# Substitutions in a minibinder against a RES domain protein

The target is a RES domain-containing protein from Alphaproteobacteria; the sequence used may represent a single domain of it.

Target sequence: MMPPSRKPRDNDLIDALEASEKIIYDGRVWRVLRAGRDSLAGSRPQGRWDDGSFDVLYTAREADGALAEIYFHLMRGQPVFPSRMEFTLAEISLNLKRALKLADLAALDSLGVDTGNYGRAHFARRLTEYTRTQEIAETAHFLDFDGLIVPNARWDCDNVVIFTGRVGPEAISTIAEQSPVDWEAWKQRANFP

Starting minibinder, 63 residues: MTEEDKRQVRALARKAADKGLSDAEAYDLFLEVYFDIHDGDNWDLFSSMAELFFEKFREFKAQ

Backbone model:
């Protein structure tokens, strides 16, 4: 059941997205999730690129990009790793037929995203950033795109946000899972000077 | 994060501090309780609640 009212869609945004580059994505993506969970299950987490009205799956185009995002969340405000919780790195084969590519800050800026703080805003301040990025994602979903290609906030790579309701079972499959993720080993490999 | 989430996190942090848990033990407790309630895909909610949990856990240990 939907809330009773929602802002009308921005017609300028609709026009911009319809004019934007559309691509076929045929390749690999990676996701980190709790061990034992379904790596292909979509959800509505109200993250940067979903407003909670449709199912999404957040993935990265590189394994290190997926790991970096979860590492950031696990270590935010706490200097130790969890000792008993195990995570899986899933490698996923993906074929999107109509993806919207917004993979640089100039493209995001042209659509009204505050790119000066992309990924760096404190939780309370990110709600302002997320208003526009969620509006863009909802509009792309409305226009029948099957996913977004957007910058990863924690690693120098792209993310692929999958609109799972637009993707048939033949277009997405788990290739491999590495479980458990060894966060100390990954931190050492990914460590910057 | 709802006001109910905040109350739950503070109560859990008090419990962890009263039990004298180490940081690692407290994190394992937070994770167990968090994922019993939430589906685990809302990472922004997770990290916000974990941040508040450890803020309060450290505060309550100092009392």
């Amino acid at each position: 059941m939907m809330p009773p009212s929602r802002k009308p869609r921005d017609n300028d945004l609709i026009d911009a997205l319809e004019a934007s580059e559309k691509i076929i994505y045929d390749g690999r993506v990676w996701r980190v999730l709790r061990a034992g969970r379904d790596s292909l299950a979509g959800s509505r987490p109200q993250g940067r690129w979903d407003d909670g009205s449709f199912d999404v799956l957040y993935t990265a185009r590189e394994a290190d990009g997926a790991l970096a995002e979860i590492y950031f969340h696990l270590m935010r405000g706490q200097p130790v790793f969890p000792s008993r919780m195990e995570f899986t790195l899933a490698e996923i084969s993906l074929n999107l037929k109509r993806a919207l590519k917004l993979a640089d800050l100039a493209a995001l800026d042209s659509l009204g995203v505050d790119t000066g703080n992309y990924g760096r805003a404190h939780f309370a301040r990110r709600l302002t950033e997320y208003t526009r990025t969620q509006e863009i994602a909802e509009t792309a979903h409305f226009l029948d795109f099957d996913g977004l290609i957007v910058p990863n906030a924690r690693w120098d790579c792209d993310n692929v946000v999958i609109f799972t309701g637009r993707v048939g079972p033949e277009a997405i499959s788990t290739i491999a899972e590495q479980s458990p993720v060894d966060w100390e080993a990954w931190k050492q490999r990914a460590n910057f000077p | 994060m709802t006001e109910e989430d905040k109350r739950q996190v503070r109560a859990l942090a008090r419990k962890a501090a009263d039990k004298g848990l180490s940081d690692a033990e407290a994190y394992d407790l937070f994770l167990e309780v968090y994922f019993d309630i939430h589906d685990g895909d809302n990472w922004d909610l997770f990290s916000s609640m974990a941040e508040l949990f450890f803020e309060k856990f450290r505060e309550f240990k100092a009392q």

The site on the target combines a helix bearing H73 and L74, the loop from R76 to M85, strand residues R31, R34 and F87, and a patch around R126 and Y130. The binder meets it with helix 2, helix 3 and their connecting loop. All structures and binding effects described here are computed predictions, not experimental findings. Each candidate is made from, and compared with, the working design, meaning the best so far.

## The connecting loop and its flanking helices

Bearing the N to L substitution at position 42, the binder is predicted to bind the target far less strongly. Binder loop residue N42 lies against target P45 and hydrogen bonds to its backbone. Leucine cannot make that side-chain bond, but the candidate has no reliably modelled placement, so the cause is uncertain.

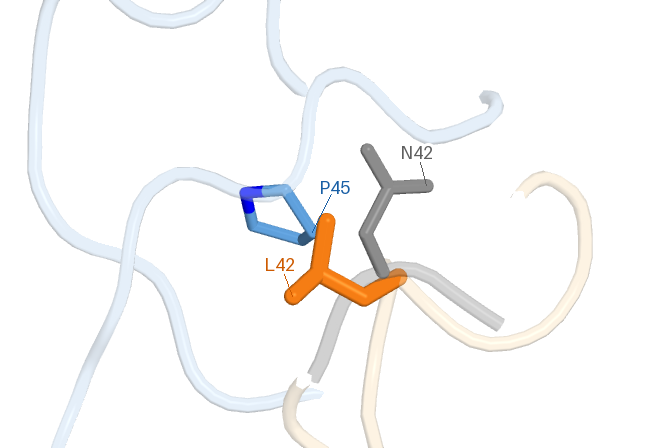
N to L at position 42, overlaid on the earlier design's pose near target P45, with the old side chain gray, the new one orange and target residues blue. In every panel, a dashed line is a polar contact in that particular model; only those that persist from model to model count as bonds in the text.

According to the prediction, E to L at position 32 makes the binder about as good at holding the target as before. This helix 2 residue only grazes target R84, and leucine only grazes M85, suggesting a peripheral position. Elsewhere, binder E51 gains contact with target R76, while binder D28 loses its salt bridge to R84.

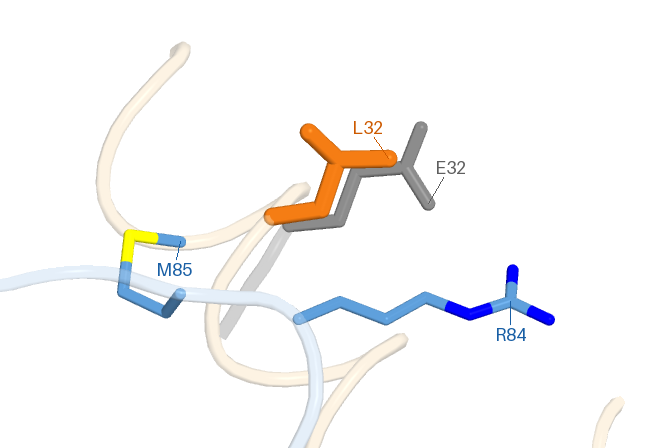
E to L at position 32, with target R84 and M85.

With S to H at position 47, in helix 3, predicted affinity roughly holds. Histidine keeps serine's hydrogen bond to target H73 and its contact with R76, and adds packing against H73. Losses elsewhere, between binder D23 and target V80 and in the binder D28 salt bridge, may offset that addition.

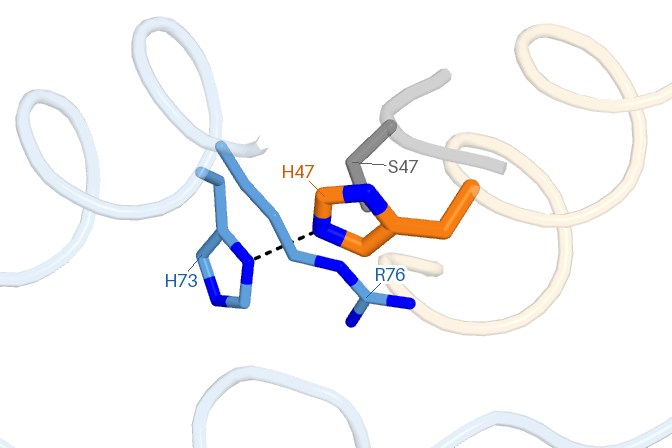
S to H at position 47, with target H73 and R76.

The candidate with S to W at position 48 is likely on par with the working design in modelled binding. Serine, in helix 3, rests against target F123, and tryptophan also reaches L127. The extra hydrophobic contact brings no evident benefit.

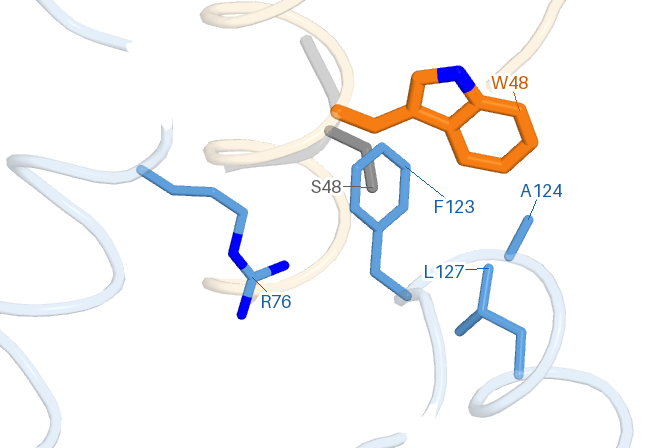
S to W at position 48, with target R76, F123, A124 and L127.

With D to S at position 41, the binder is expected to bind about as strongly as the working design. The loop aspartate forms a salt bridge with target R31 and a hydrogen bond with S43, whereas serine contacts P45 and Y58. Nearby binder residues may compensate: D36 pairs with target R34, D39 bonds to S43, and N42 bonds to the Q46 backbone.

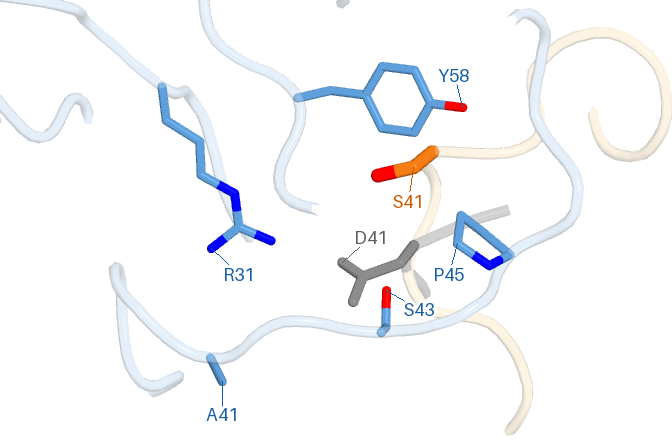
D to S at position 41, with target R31, S43, P45 and Y58.

## Helix 3 beside target R76 and R126

Substituting S to W at position 47 is a predicted regression from the working design. Tryptophan contacts target R76 and R125 but gives up the hydrogen bond to H73. Serine and histidine both make that bond, which suggests that it matters here, although tryptophan's bulk may also contribute.

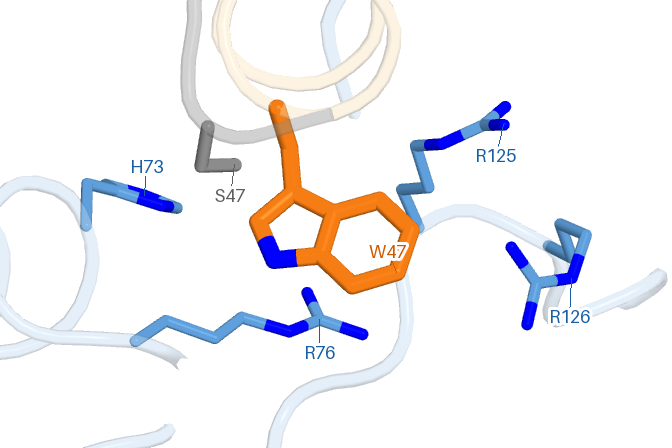
S to W at position 47, with target H73, R76, R125 and R126.

Bearing S to D at position 48, the binder is predicted to bind more strongly. Contact with target F123 gives way to salt bridges with R76 and R126. Since tryptophan made little difference here, complementary charge appears more useful than hydrophobic surface. This candidate becomes the working design.

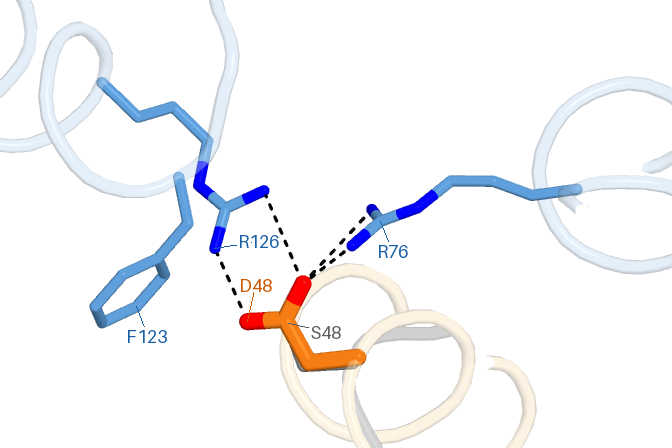
S to D at position 48, with target R76, F123 and R126.

## Both helices along the target surface

According to the prediction, Y to S at position 27 makes the binder worse at holding the target. The helix 2 tyrosine lies against target V80, F81 and P82 and hydrogen bonds to the L74 backbone. Serine instead bonds to Q78, and is probably too small to replace the ring's cover of this nonpolar stretch.

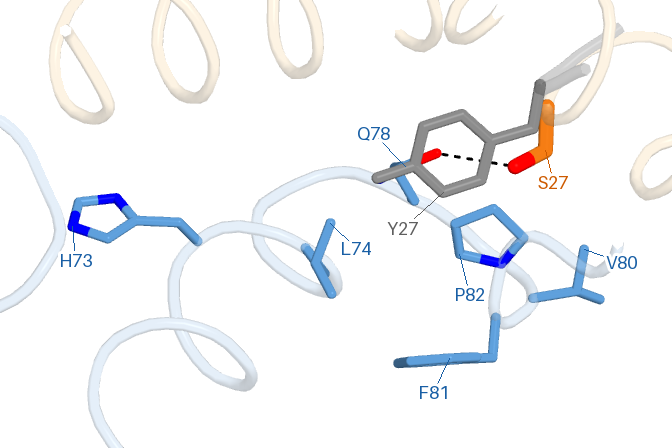
Y to S at position 27, with target L74, Q78, V80, F81 and P82.

As a result of D to G at position 44, predicted affinity decreases. The aspartate, early in helix 3, contacts target R126 and Y130 and hydrogen bonds to Y130. Glycine offers only a backbone hydrogen bond to R126, and its flexibility may also loosen the helix.

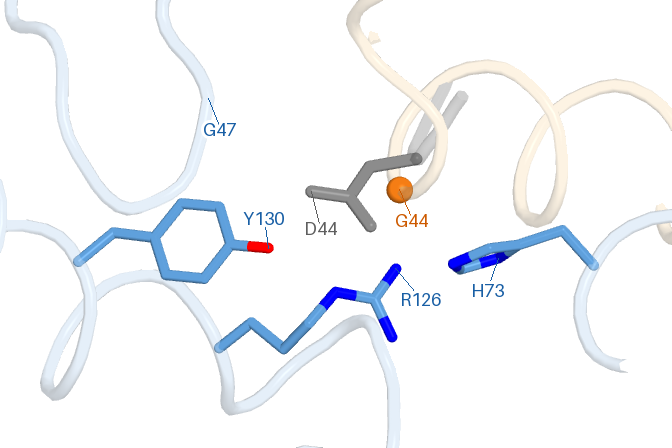
D to G at position 44, with target R126 and Y130.

The candidate with F to K at position 35 is modelled as likely tighter than the working design. Phenylalanine, in helix 2, contacts target R34 and M85. Lysine keeps only R34, placing like charges close together, so its own contacts do not explain the gain. Its neighbours may: binder H38 now meets target M85, and binder D39 forms a salt bridge with R34 and contacts R37. The gain comes despite binder N42 losing its bond to target P45, and K35 is carried forward.

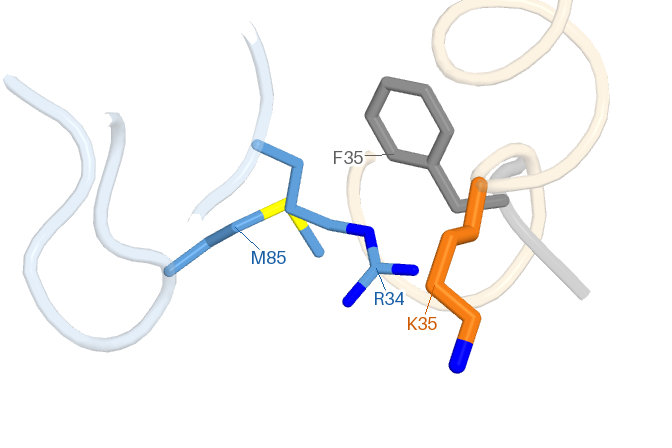
F to K at position 35, with target R34 and M85.

With E to N at position 51, the binder is expected to bind more weakly than the working design. This helix 3 glutamate has a salt bridge to target R76, which neutral asparagine exchanges for a hydrogen bond to Q78. Binder S47 and D48 also lose their polar links to R76, suggesting that E51 helps hold that arginine in place.

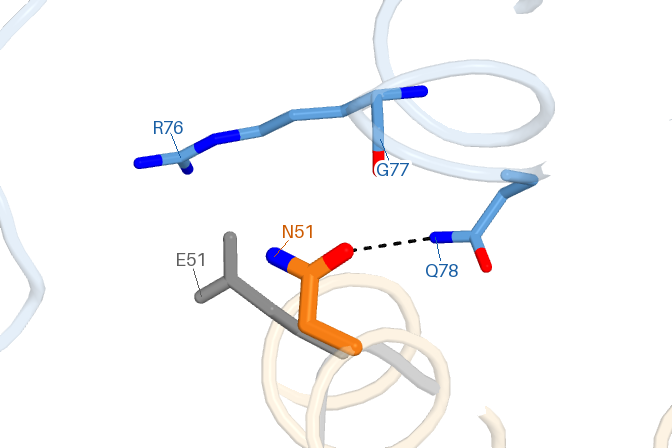
E to N at position 51, with target R76 and Q78.

## Helix 2 near target M85

Substituting L to Y at position 31 is a large predicted regression. Leucine sits against target P82 and M85, whereas tyrosine leaves P82 and contacts R34 and M85. Binder G40 also loses its backbone bond to target S43, and binder F46 separates from target L74. The larger, more polar ring plausibly disturbs the fit beyond its own position.

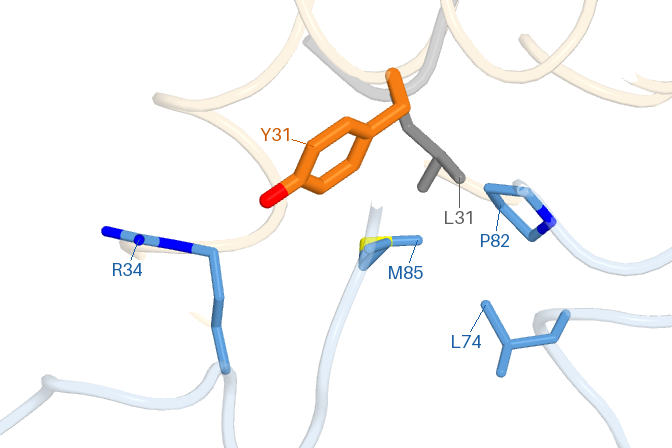
L to Y at position 31, with target R34, P82 and M85.

Bearing H to F at position 38, the binder has roughly unchanged predicted binding strength. Histidine contacts target M85, while phenylalanine reaches R34, I70 and F87. The new packing may be balanced by losses, including binder D41's salt bridge to target R37 and binder W43's contact with target L74.

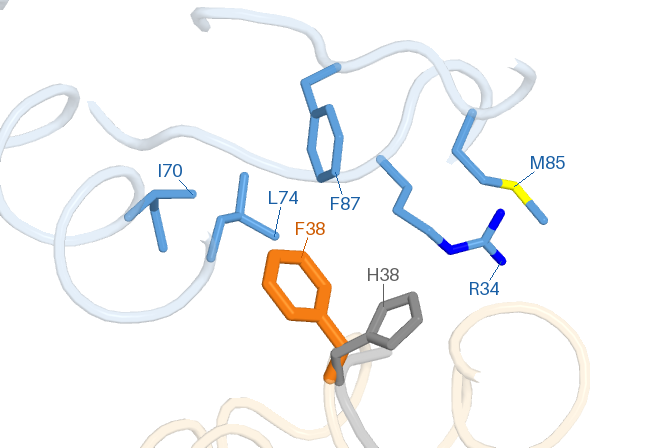
H to F at position 38, with target R34, I70, M85 and F87.

## Contacts along the target loop

According to the prediction, D to N at position 28 makes the binder worse at holding the target. The helix 2 aspartate hydrogen bonds to target S83 and to the backbone of both S83 and R84. Asparagine keeps most of this but loses the S83 backbone bond. A negatively charged carboxylate probably suits these backbone amides and the nearby arginine better than a neutral side chain.

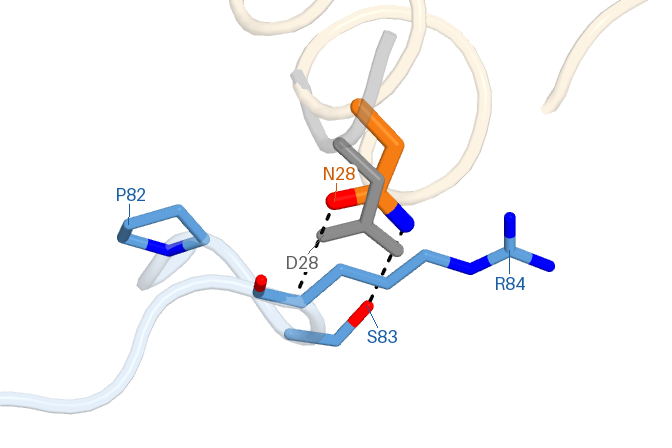
D to N at position 28, with target S83 and R84.

As a result of A to G at position 50, predicted affinity increases. Alanine, in helix 3, only brushes target Q78, whereas glycine makes a backbone hydrogen bond to it. Binder Y27 gains contact with target F81, and binder F54 with target P79. Removing the methyl group may let the target loop approach more closely, outweighing glycine's usual cost in a helix. The substitution is retained.

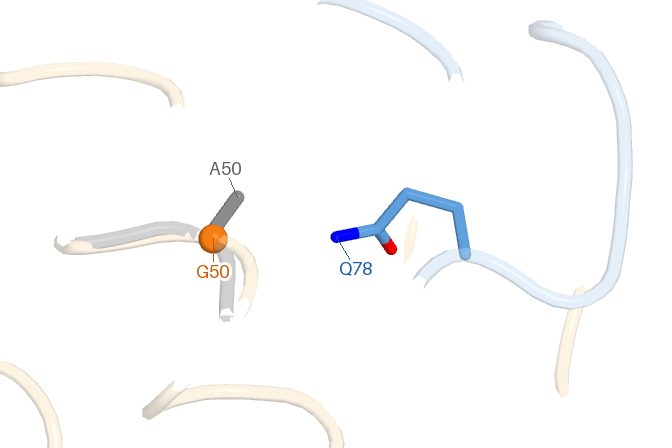
A to G at position 50, with target Q78.

## What the predictions favor

The best design overall combines S to D at position 48, F to K at position 35 and A to G at position 50. Its predicted binding is far better than that of the starting design, and its interface is modelled with confidence.

Final sequence: MTEEDKRQVRALARKAADKGLSDAEAYDLFLEVYKDIHDGDNWDLFSDMGELFFEKFREFKAQ

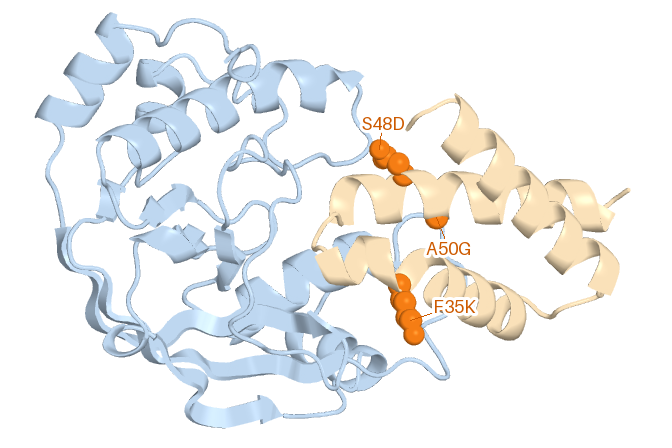
The final complex, with the target pale blue, the binder pale orange and side chains that differ from the start as orange spheres.

The predictions favor acidic side chains facing this arginine-rich site: binder D48 and E51 at target R76, D44 and D48 near R126, and D28 at S83 and R84. Binder D39 and D41 add salt bridges, although position 41 tolerates serine.

Nonpolar contact appears to depend on shape. The target stretch from V80 to M85 favors a large aromatic residue at binder position 27 and a compact aliphatic one at 31. Binder W43 lies against target I70, H73, L74 and F87, but its contribution is untested. Position 47 suits serine or histidine bonding to target H73, and position 50 suits glycine beside target Q78. Lysine is favored over phenylalanine at 35, probably through its neighbours.

Added hydrophobic character at binder positions 32, 38 and 48 brings no predicted gain. The predictions argue against removing the acids at 28, 44 and 51, shrinking Y27 to serine or placing tryptophan at 47, and most strongly against tyrosine at 31 and leucine at 42.